Reading a binder interface on a DUF1540 domain, one substitution at a time

The surface that the binder covers is mostly loop, with short pieces of helix and strand at its edges, and it mixes greasy and aromatic side chains with polar groups and exposed backbone. It belongs to a DUF1540 domain-containing protein from Negativicutes. The binder is a 77-residue minibinder. Every structure and every binding outcome below is a computer prediction, not a laboratory measurement.

Target sequence: MDKIRCDVVSCAHNKDRACYANCVDIVGSSARDAQATNCGSFLNKAHYSQLTDNTLSSGSCDCLQCAVETCKYHDNHLCALGSIQVSGGAVDYYTYTQCSSFVCQD
Starting binder sequence: SNYDRIVTLKLGKHTAILAKEGEALLLIIYDEKGKILFNRLFEEIEYITEKQINNILSHLSEKERKEVIKVVKELKQ

On the target, Leu43, Tyr48, Leu51, Tyr93 and Tyr94 supply the greasy and aromatic patches, Asp25 supplies a negative charge, and the loop from Gly40 to Asn44 exposes backbone. The binder meets them with strands 2, 3 and 4 and the loops beside them. Each round changes the working design, which at first is the starting binder.

Q: The first round tests p.Ile36Lys. Binder Ile36, in the loop before strand 4, packs against target His13, Leu43, Leu51 and Thr52, and its backbone hydrogen-bonds to the backbone of Thr52. What does lysine do here?

A: Predicted binding is greatly reduced, and the working design stays as it is. The model finds no dependable placement for the variant. A likely reason is that a charged side chain is poorly suited to a largely greasy contact.

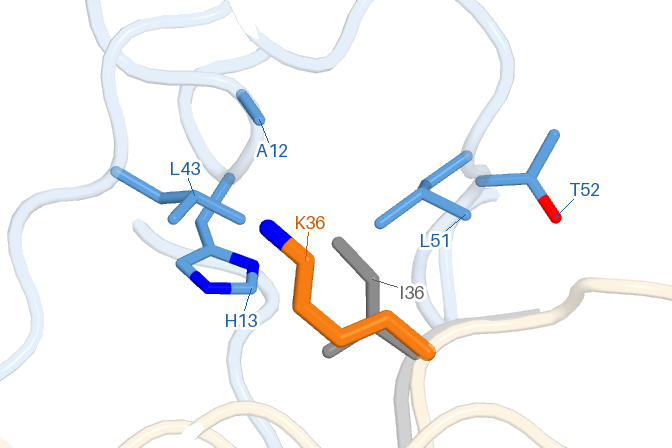
Close-up of p.Ile36Lys laid onto the earlier design's pose, with the old side chain gray, the new one orange and target residues including Leu43, Leu51 and Thr52 blue. Only one of the repeated predictions is pictured each time, with dashes for its possible hydrogen bonds; the text goes by what most predictions agree on, which may be fewer bonds.

Q: Next comes p.Glu43Asn. Glu43, in the loop after strand 4, packs against target Val27, and its side chain hydrogen-bonds to the backbone of Gly28. Can a shorter, uncharged polar residue replace it?

A: The predicted effect is strongly negative, so Glu43 is kept. No reliable pose emerges for the variant. Asparagine is shorter and has no charge, and either loss may matter.

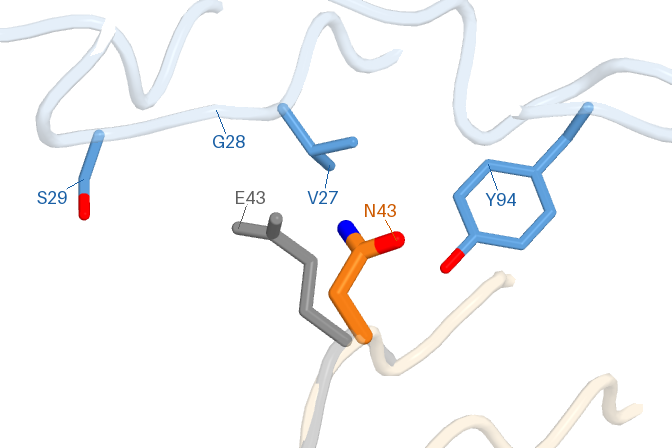
Close-up of p.Glu43Asn laid onto the earlier design's pose, with target residues Val27, Gly28, Ser29 and Tyr94.

Q: This round tries p.Arg40Met. Arg40, on strand 4, forms a salt bridge with target Asp25. What happens when the side chain stays long but loses its charge?

A: The variant is predicted to bind more weakly, and Arg40 remains. The modelled complex is too uncertain to read new contacts from. The loss of a positive charge facing Asp25 is the probable cause.

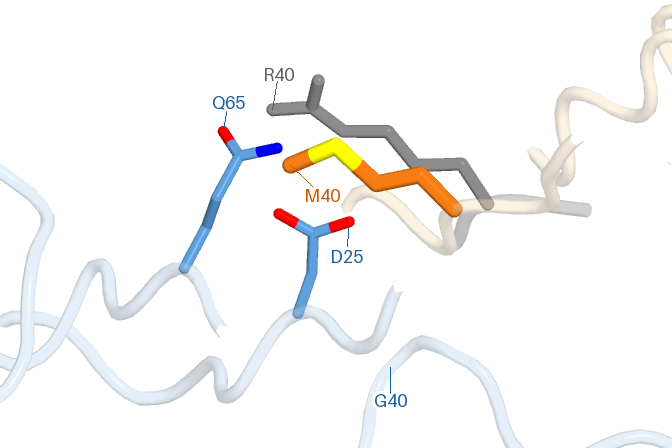
Close-up of p.Arg40Met, with target residues Asp25, Gly40 and Gln65.

Q: Now p.Tyr30Gln. Tyr30, on strand 3, packs against target Leu51. Does a smaller, polar side chain serve at this spot?

A: It is predicted to bind more tightly, and p.Tyr30Gln enters the working design. Gln30 hydrogen-bonds to target Thr52, while the whole pose shifts: binder Tyr3 now packs against Leu51 and Lys35 reaches Asn22, but Gly34 loses its backbone bond to Thr52. The new polar contact may help, though the shift makes its share hard to separate.

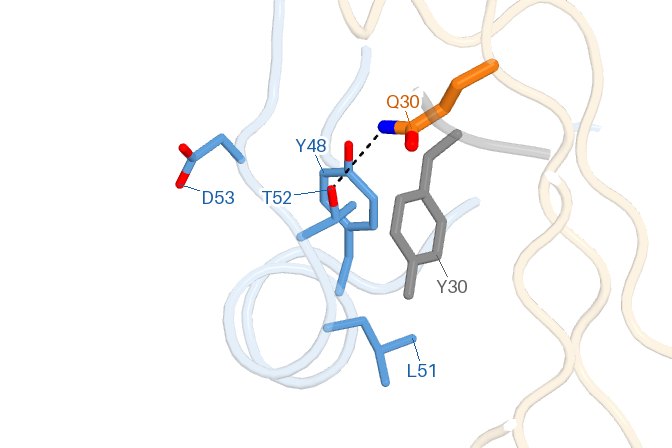
Close-up of p.Tyr30Gln, with target residues Tyr48, Leu51, Thr52 and Asp53.

Q: The substitution is p.Asn39Ala. In the working design, the side chain of Asn39, on strand 4, hydrogen-bonds to target His13 and to the backbone of Ser41 and Phe42. What if that side chain is cut back to a methyl group?

A: Predicted binding is much reduced, and Asn39 stays. The variant has no trustworthy pose. Alanine cannot make the side-chain hydrogen bonds, which plausibly explains the drop.

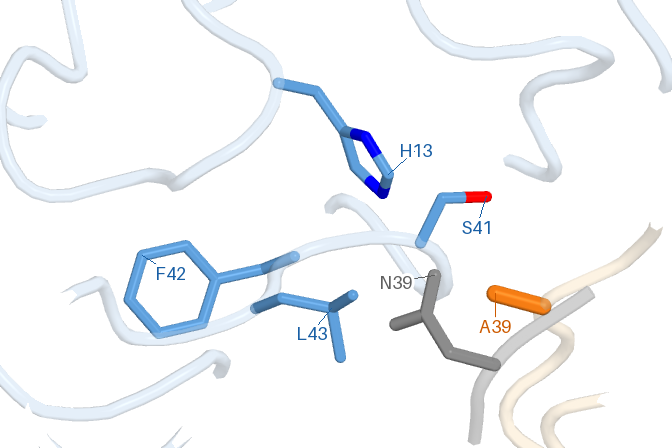
Close-up of p.Asn39Ala, with target residues His13, Ser41, Phe42 and Leu43.

Q: At the same position, p.Asn39Thr puts in a branched residue that still carries a polar group. The contacts at stake are again those with His13 and the backbone of Ser41 and Phe42. Is that enough?

A: No; the variant is predicted to bind far more weakly and is set aside. Its placement is again unclear. Threonine's hydroxyl probably cannot replace the whole set of bonds that asparagine makes in this pose.

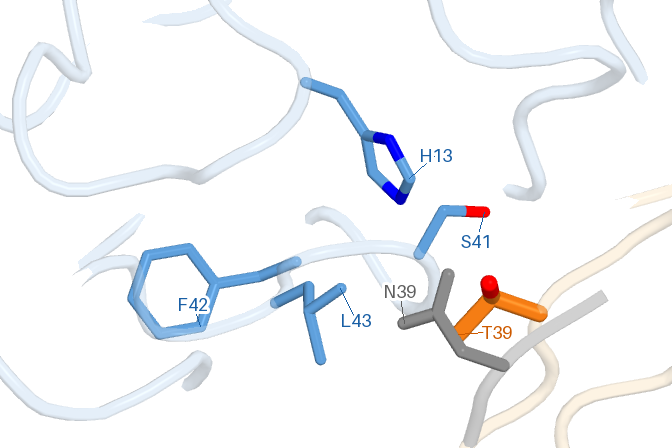
Close-up of p.Asn39Thr, with target residues His13, Ser41, Phe42 and Leu43.

Q: Round seven is p.Leu26Trp. Leu26, on strand 3, packs against target Leu43. Does a large aromatic side chain suit this contact?

A: The predicted effect is negative, and large, so Leu26 remains for now. The model does not settle on a pose. Tryptophan is much bulkier than leucine and may simply not fit.

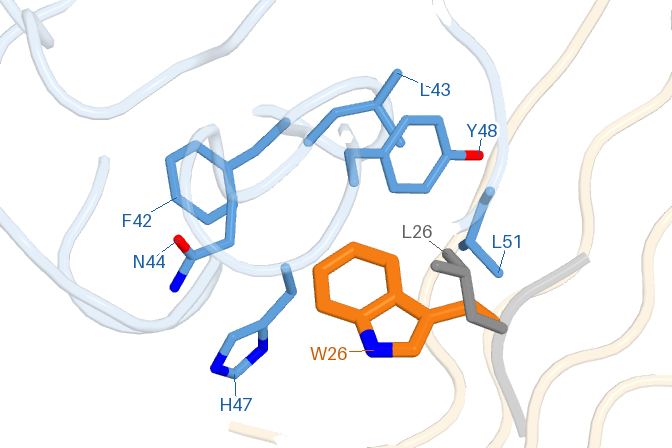
Close-up of p.Leu26Trp, with target residues including Leu43, His47, Tyr48 and Leu51.

Q: Position 36 returns with p.Ile36Met. Since the pose shifted, Ile36 packs mainly against target His13. Does a longer, flexible greasy side chain do as well?

A: Predicted binding is reduced, and isoleucine is retained. Met36 trades His13 for Leu43 and Thr55. These contacts do not clearly explain the result, since the variant still finds greasy company.

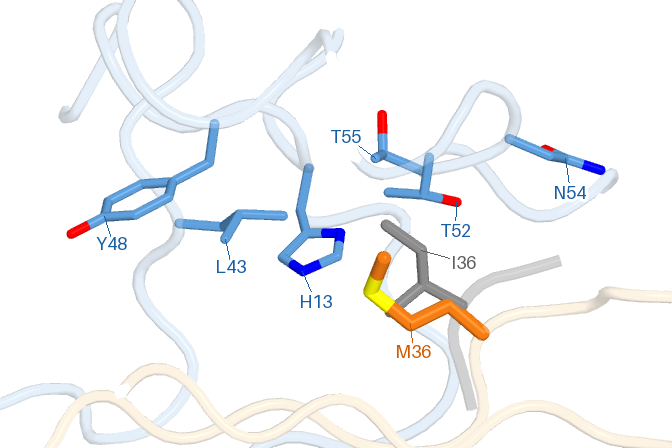
Close-up of p.Ile36Met, with target residues including His13, Leu43, Thr52 and Thr55.

Q: Then p.Glu43Val. In the shifted pose Glu43 packs against target Tyr93 and Tyr94 and hydrogen-bonds to Tyr94. Can a greasy residue take over beside two aromatic rings?

A: This variant, too, is predicted to bind more weakly, and Glu43 stays. Val43 still packs against Tyr94, but its link to Tyr93 is gone, as is the backbone hydrogen bond from binder Leu37 to Asn22. Valine cannot make the hydrogen bond to Tyr94, a likely part of the cost.

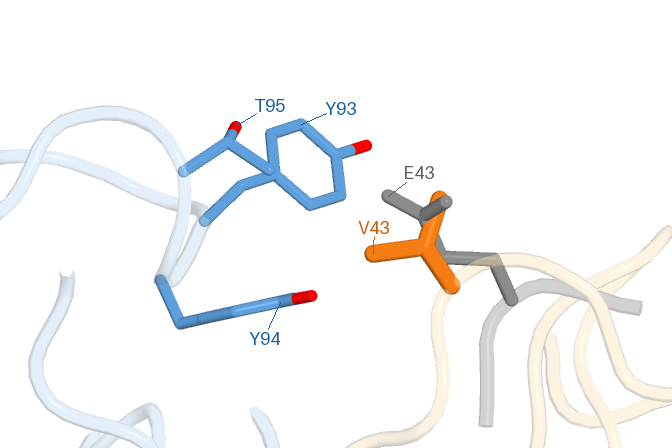
Close-up of p.Glu43Val, with target residues Tyr93, Tyr94 and Thr95.

Q: p.Arg40Pro revisits the salt bridge between Arg40 and target Asp25. What does proline do on this strand?

A: Predicted binding falls sharply, and arginine is kept. No pose can be relied on. As with methionine, the charge facing Asp25 is lost; proline also fits poorly within a strand, which may deepen the loss.

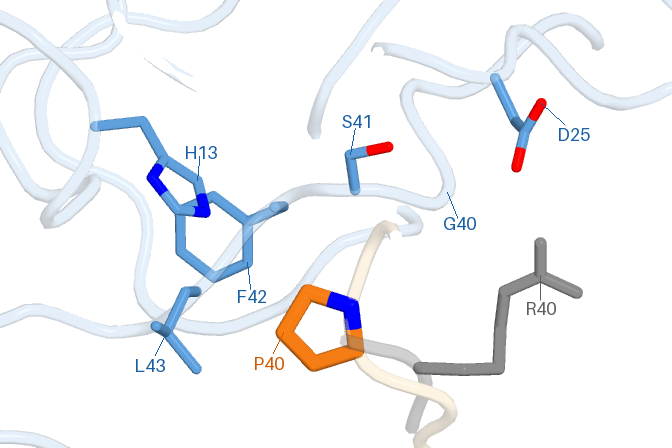
Close-up of p.Arg40Pro laid onto the earlier design's pose, with target residues including Asp25, Gly40, Ser41 and Leu43.

Q: Position 26 is tested again, with p.Leu26Lys. Leu26 packs against target Leu43. What does a long, positively charged side chain do there?

A: The predicted effect is strongly positive, and p.Leu26Lys joins the working design. The Lys26 side chain hydrogen-bonds to the backbone of Gly40 and Phe42. The pose shifts again: binder Tyr3 moves from Leu51 to Asn44, Asn2 packs against Tyr93, and Gln30 loses its bond to Thr52. Lysine probably helps by meeting exposed polar backbone, though the shift may contribute as well.

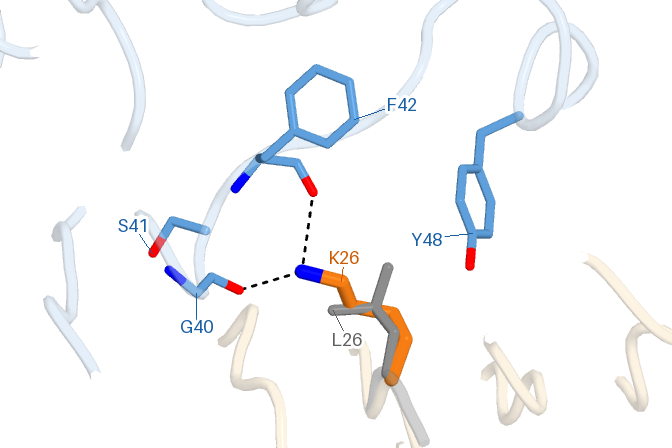
Close-up of p.Leu26Lys, with the old binder laid onto the new pose and target residues Gly40, Ser41, Phe42 and Tyr48.

Q: In this new pose, p.Asn39Val is tried. The Asn39 side chain hydrogen-bonds to His13 and to the backbone of Ser41, the residue's own backbone also bonds to Ser41, and it packs against Ser41. What if the side chain turns greasy?

A: The variant is predicted to bind more tightly, and valine is carried forward. Val39 keeps its backbone bond to Ser41 and now packs against Leu43 as well. Greasy contact with Leu43 may repay the lost polar bonds; alanine, tested in the earlier pose, offers much less of it.

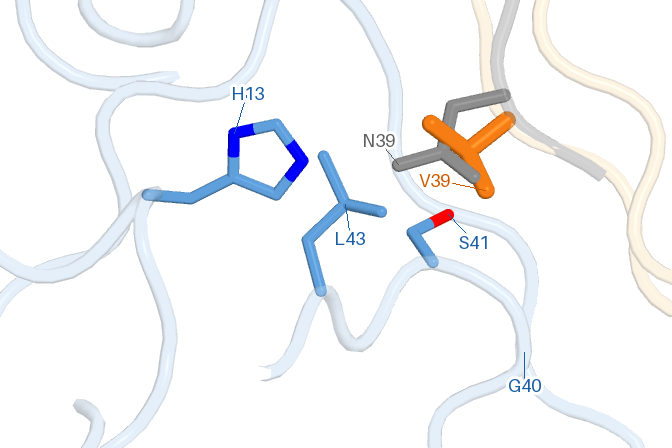
Close-up of p.Asn39Val, with target residues His13, Gly40, Ser41 and Leu43.

Q: Consider p.Glu21Asp. The side chain of Glu21, on strand 2, hydrogen-bonds to target Tyr48; its backbone bonds to Tyr93, against which it also packs. Does the same charge on a shorter side chain suffice?

A: Predicted binding is greatly reduced, so glutamate stays. Asp21 has no lasting contact with the target, and binder Tyr3 loses its hydrogen bonds to Asn44 and Asp92. The shorter reach is a plausible cause.

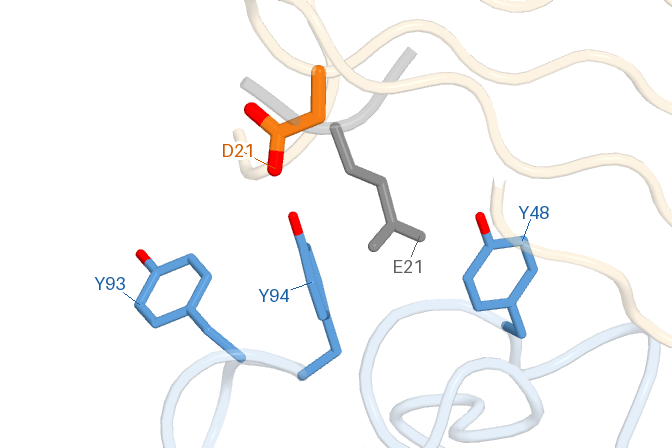
Close-up of p.Glu21Asp, with target residues Tyr48, Tyr93 and Tyr94.

Q: p.Glu21Arg keeps the length but reverses the charge, with the same contacts to Tyr48 and Tyr93 at stake. Is length enough?

A: The variant is predicted to bind much more weakly and is not adopted. The model gives no firm placement. Opposite charge is the plainest difference, so this site seems to need both glutamate's reach and its acidic group.

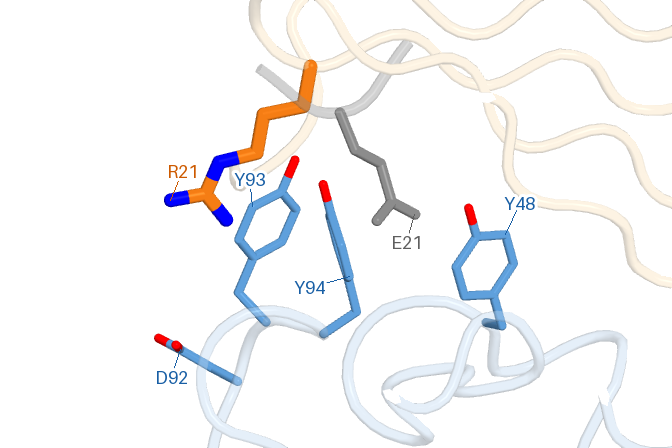
Close-up of p.Glu21Arg, with target residues Tyr48, Asp92, Tyr93 and Tyr94.

Q: Here the substitution is p.Tyr3Thr. Tyr3, in the loop near the start of the binder, packs against target Asn44 and His47 and hydrogen-bonds to Asn44 and to the backbone of Asp92. Can a small residue with a hydroxyl stand in?

A: The predicted effect is negative by a wide margin, and Tyr3 remains. Thr3 only grazes His47 and Tyr48. It lacks the ring and the reach of tyrosine, which likely accounts for the lost contacts.

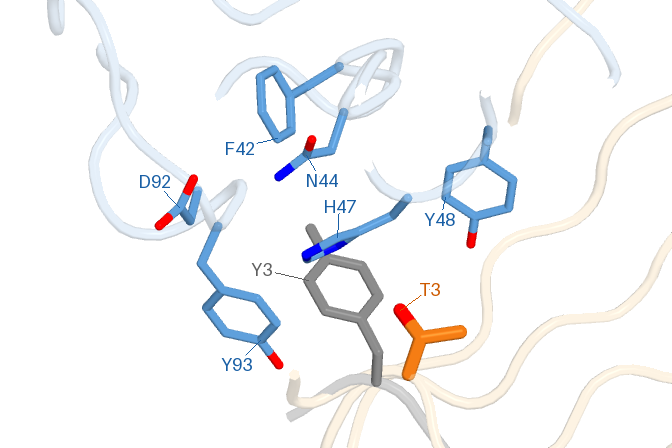
Close-up of p.Tyr3Thr, with target residues including Asn44, His47, Tyr48 and Asp92.

Q: p.Ile28Gln changes a strand 3 residue that packs against target Leu43 and Tyr48. Does a polar side chain work between them?

A: Predicted binding drops heavily, and isoleucine is kept. The variant's pose is left unresolved. Glutamine's polar end probably gains little beside a leucine and an aromatic ring.

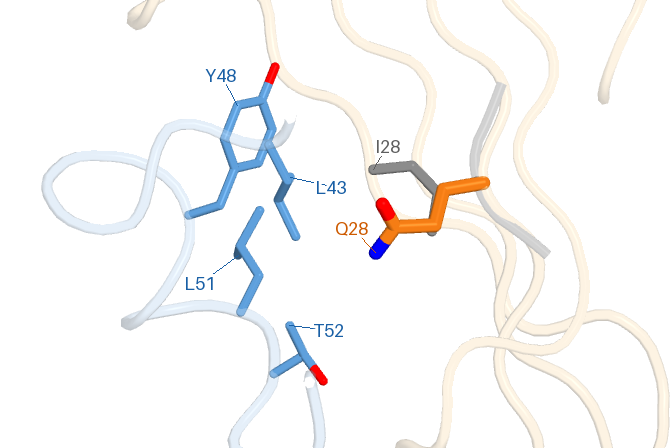
Close-up of p.Ile28Gln, with target residues Leu43, Tyr48, Leu51 and Thr52.

Q: With p.Leu37Ala, a strand 4 side chain is trimmed. Leu37 meets target Asn22 through a backbone hydrogen bond. How much does the side chain matter?

A: Predicted binding is essentially unchanged, and the working design keeps leucine. Ala37 makes the same backbone bond, and nearby Ile28 and Lys35 pick up contacts. The side chain was not touching the target, which fits the small effect.

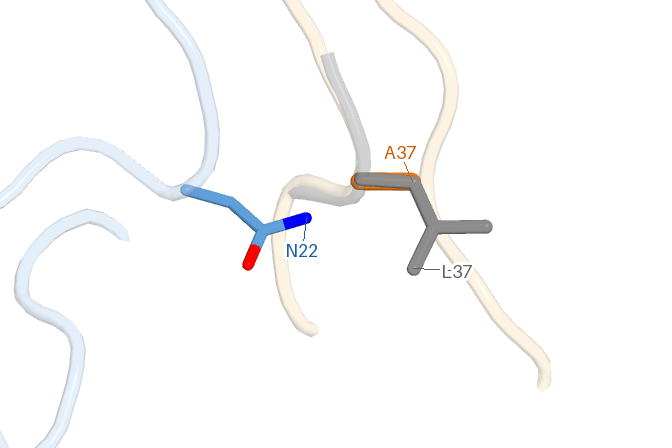
Close-up of p.Leu37Ala, with target residue Asn22.

Q: p.Gly34Ile places a bulky side chain in the loop before strand 4, where Gly34 has only a glancing contact with target Asn54. Is there room for it?

A: The variant is predicted to bind far more weakly, and glycine stays. No dependable pose is found. So slight a contact cannot explain the loss; the added bulk may disturb the loop itself.

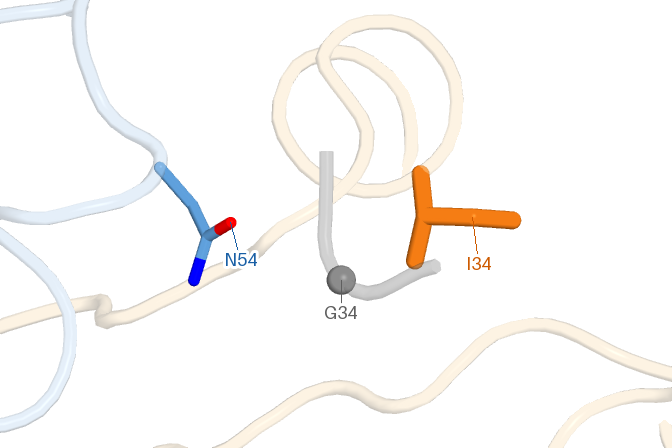
Close-up of p.Gly34Ile laid onto the earlier design's pose, with target residue Asn54.

Q: Finally, p.Val39Ser makes position 39 small and polar. Val39 has its backbone bond to Ser41 and packs against Ser41 and Leu43. Does serine hold on to these?

A: Predicted binding is much reduced, and valine is retained. Ser39 merely brushes Asp25, and both the backbone bond and the Leu43 contact disappear. Serine has too little greasy surface to replace valine, a likely reason for the loss.

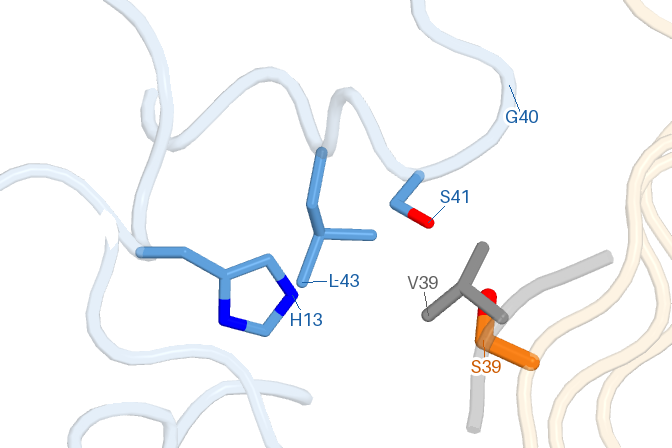
Close-up of p.Val39Ser, with target residues His13, Gly40, Ser41 and Leu43.

The best design overall is therefore the starting binder with p.Leu26Lys + p.Tyr30Gln + p.Asn39Val. It is predicted to bind far more tightly than the start, though whether it binds in reality is unknown.

Final binder sequence: SNYDRIVTLKLGKHTAILAKEGEALKLIIQDEKGKILFVRLFEEIEYITEKQINNILSHLSEKERKEVIKVVKELKQ

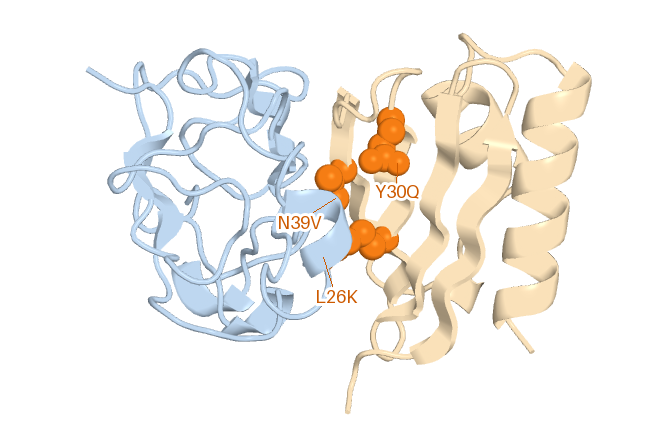
The whole final complex, with the target pale blue, the binder pale orange and the side chains that differ from the start shown as orange spheres.

What does this target want from a binder? The predictions favor a greasy core framed by well-placed polar groups. Isoleucine suits position 28, beside Leu43 and Tyr48, and position 36, near Leu51 and Thr55; a polar or charged replacement there is best avoided, and even methionine at 36 is predicted to cost something. Position 26 favors a long, positively charged lysine that reaches the target's loop backbone, not bulky tryptophan. Position 39 favors valine in the final pose; alanine and threonine fail in an earlier pose, so their verdict is less certain now.

Acidic side chains are favored at 21, where both length and charge seem to matter, and at 43, where neither asparagine nor valine substitutes well. Arginine at 40 should keep facing Asp25, and tyrosine at 3 should keep its ring and reach. Glycine at 34 is best left without a side chain, while position 37 tolerates trimming because its backbone makes the contact. Glutamine at 30 is favored over tyrosine, but its bond to Thr52 vanishes in the later pose, so the reason for its benefit remains open.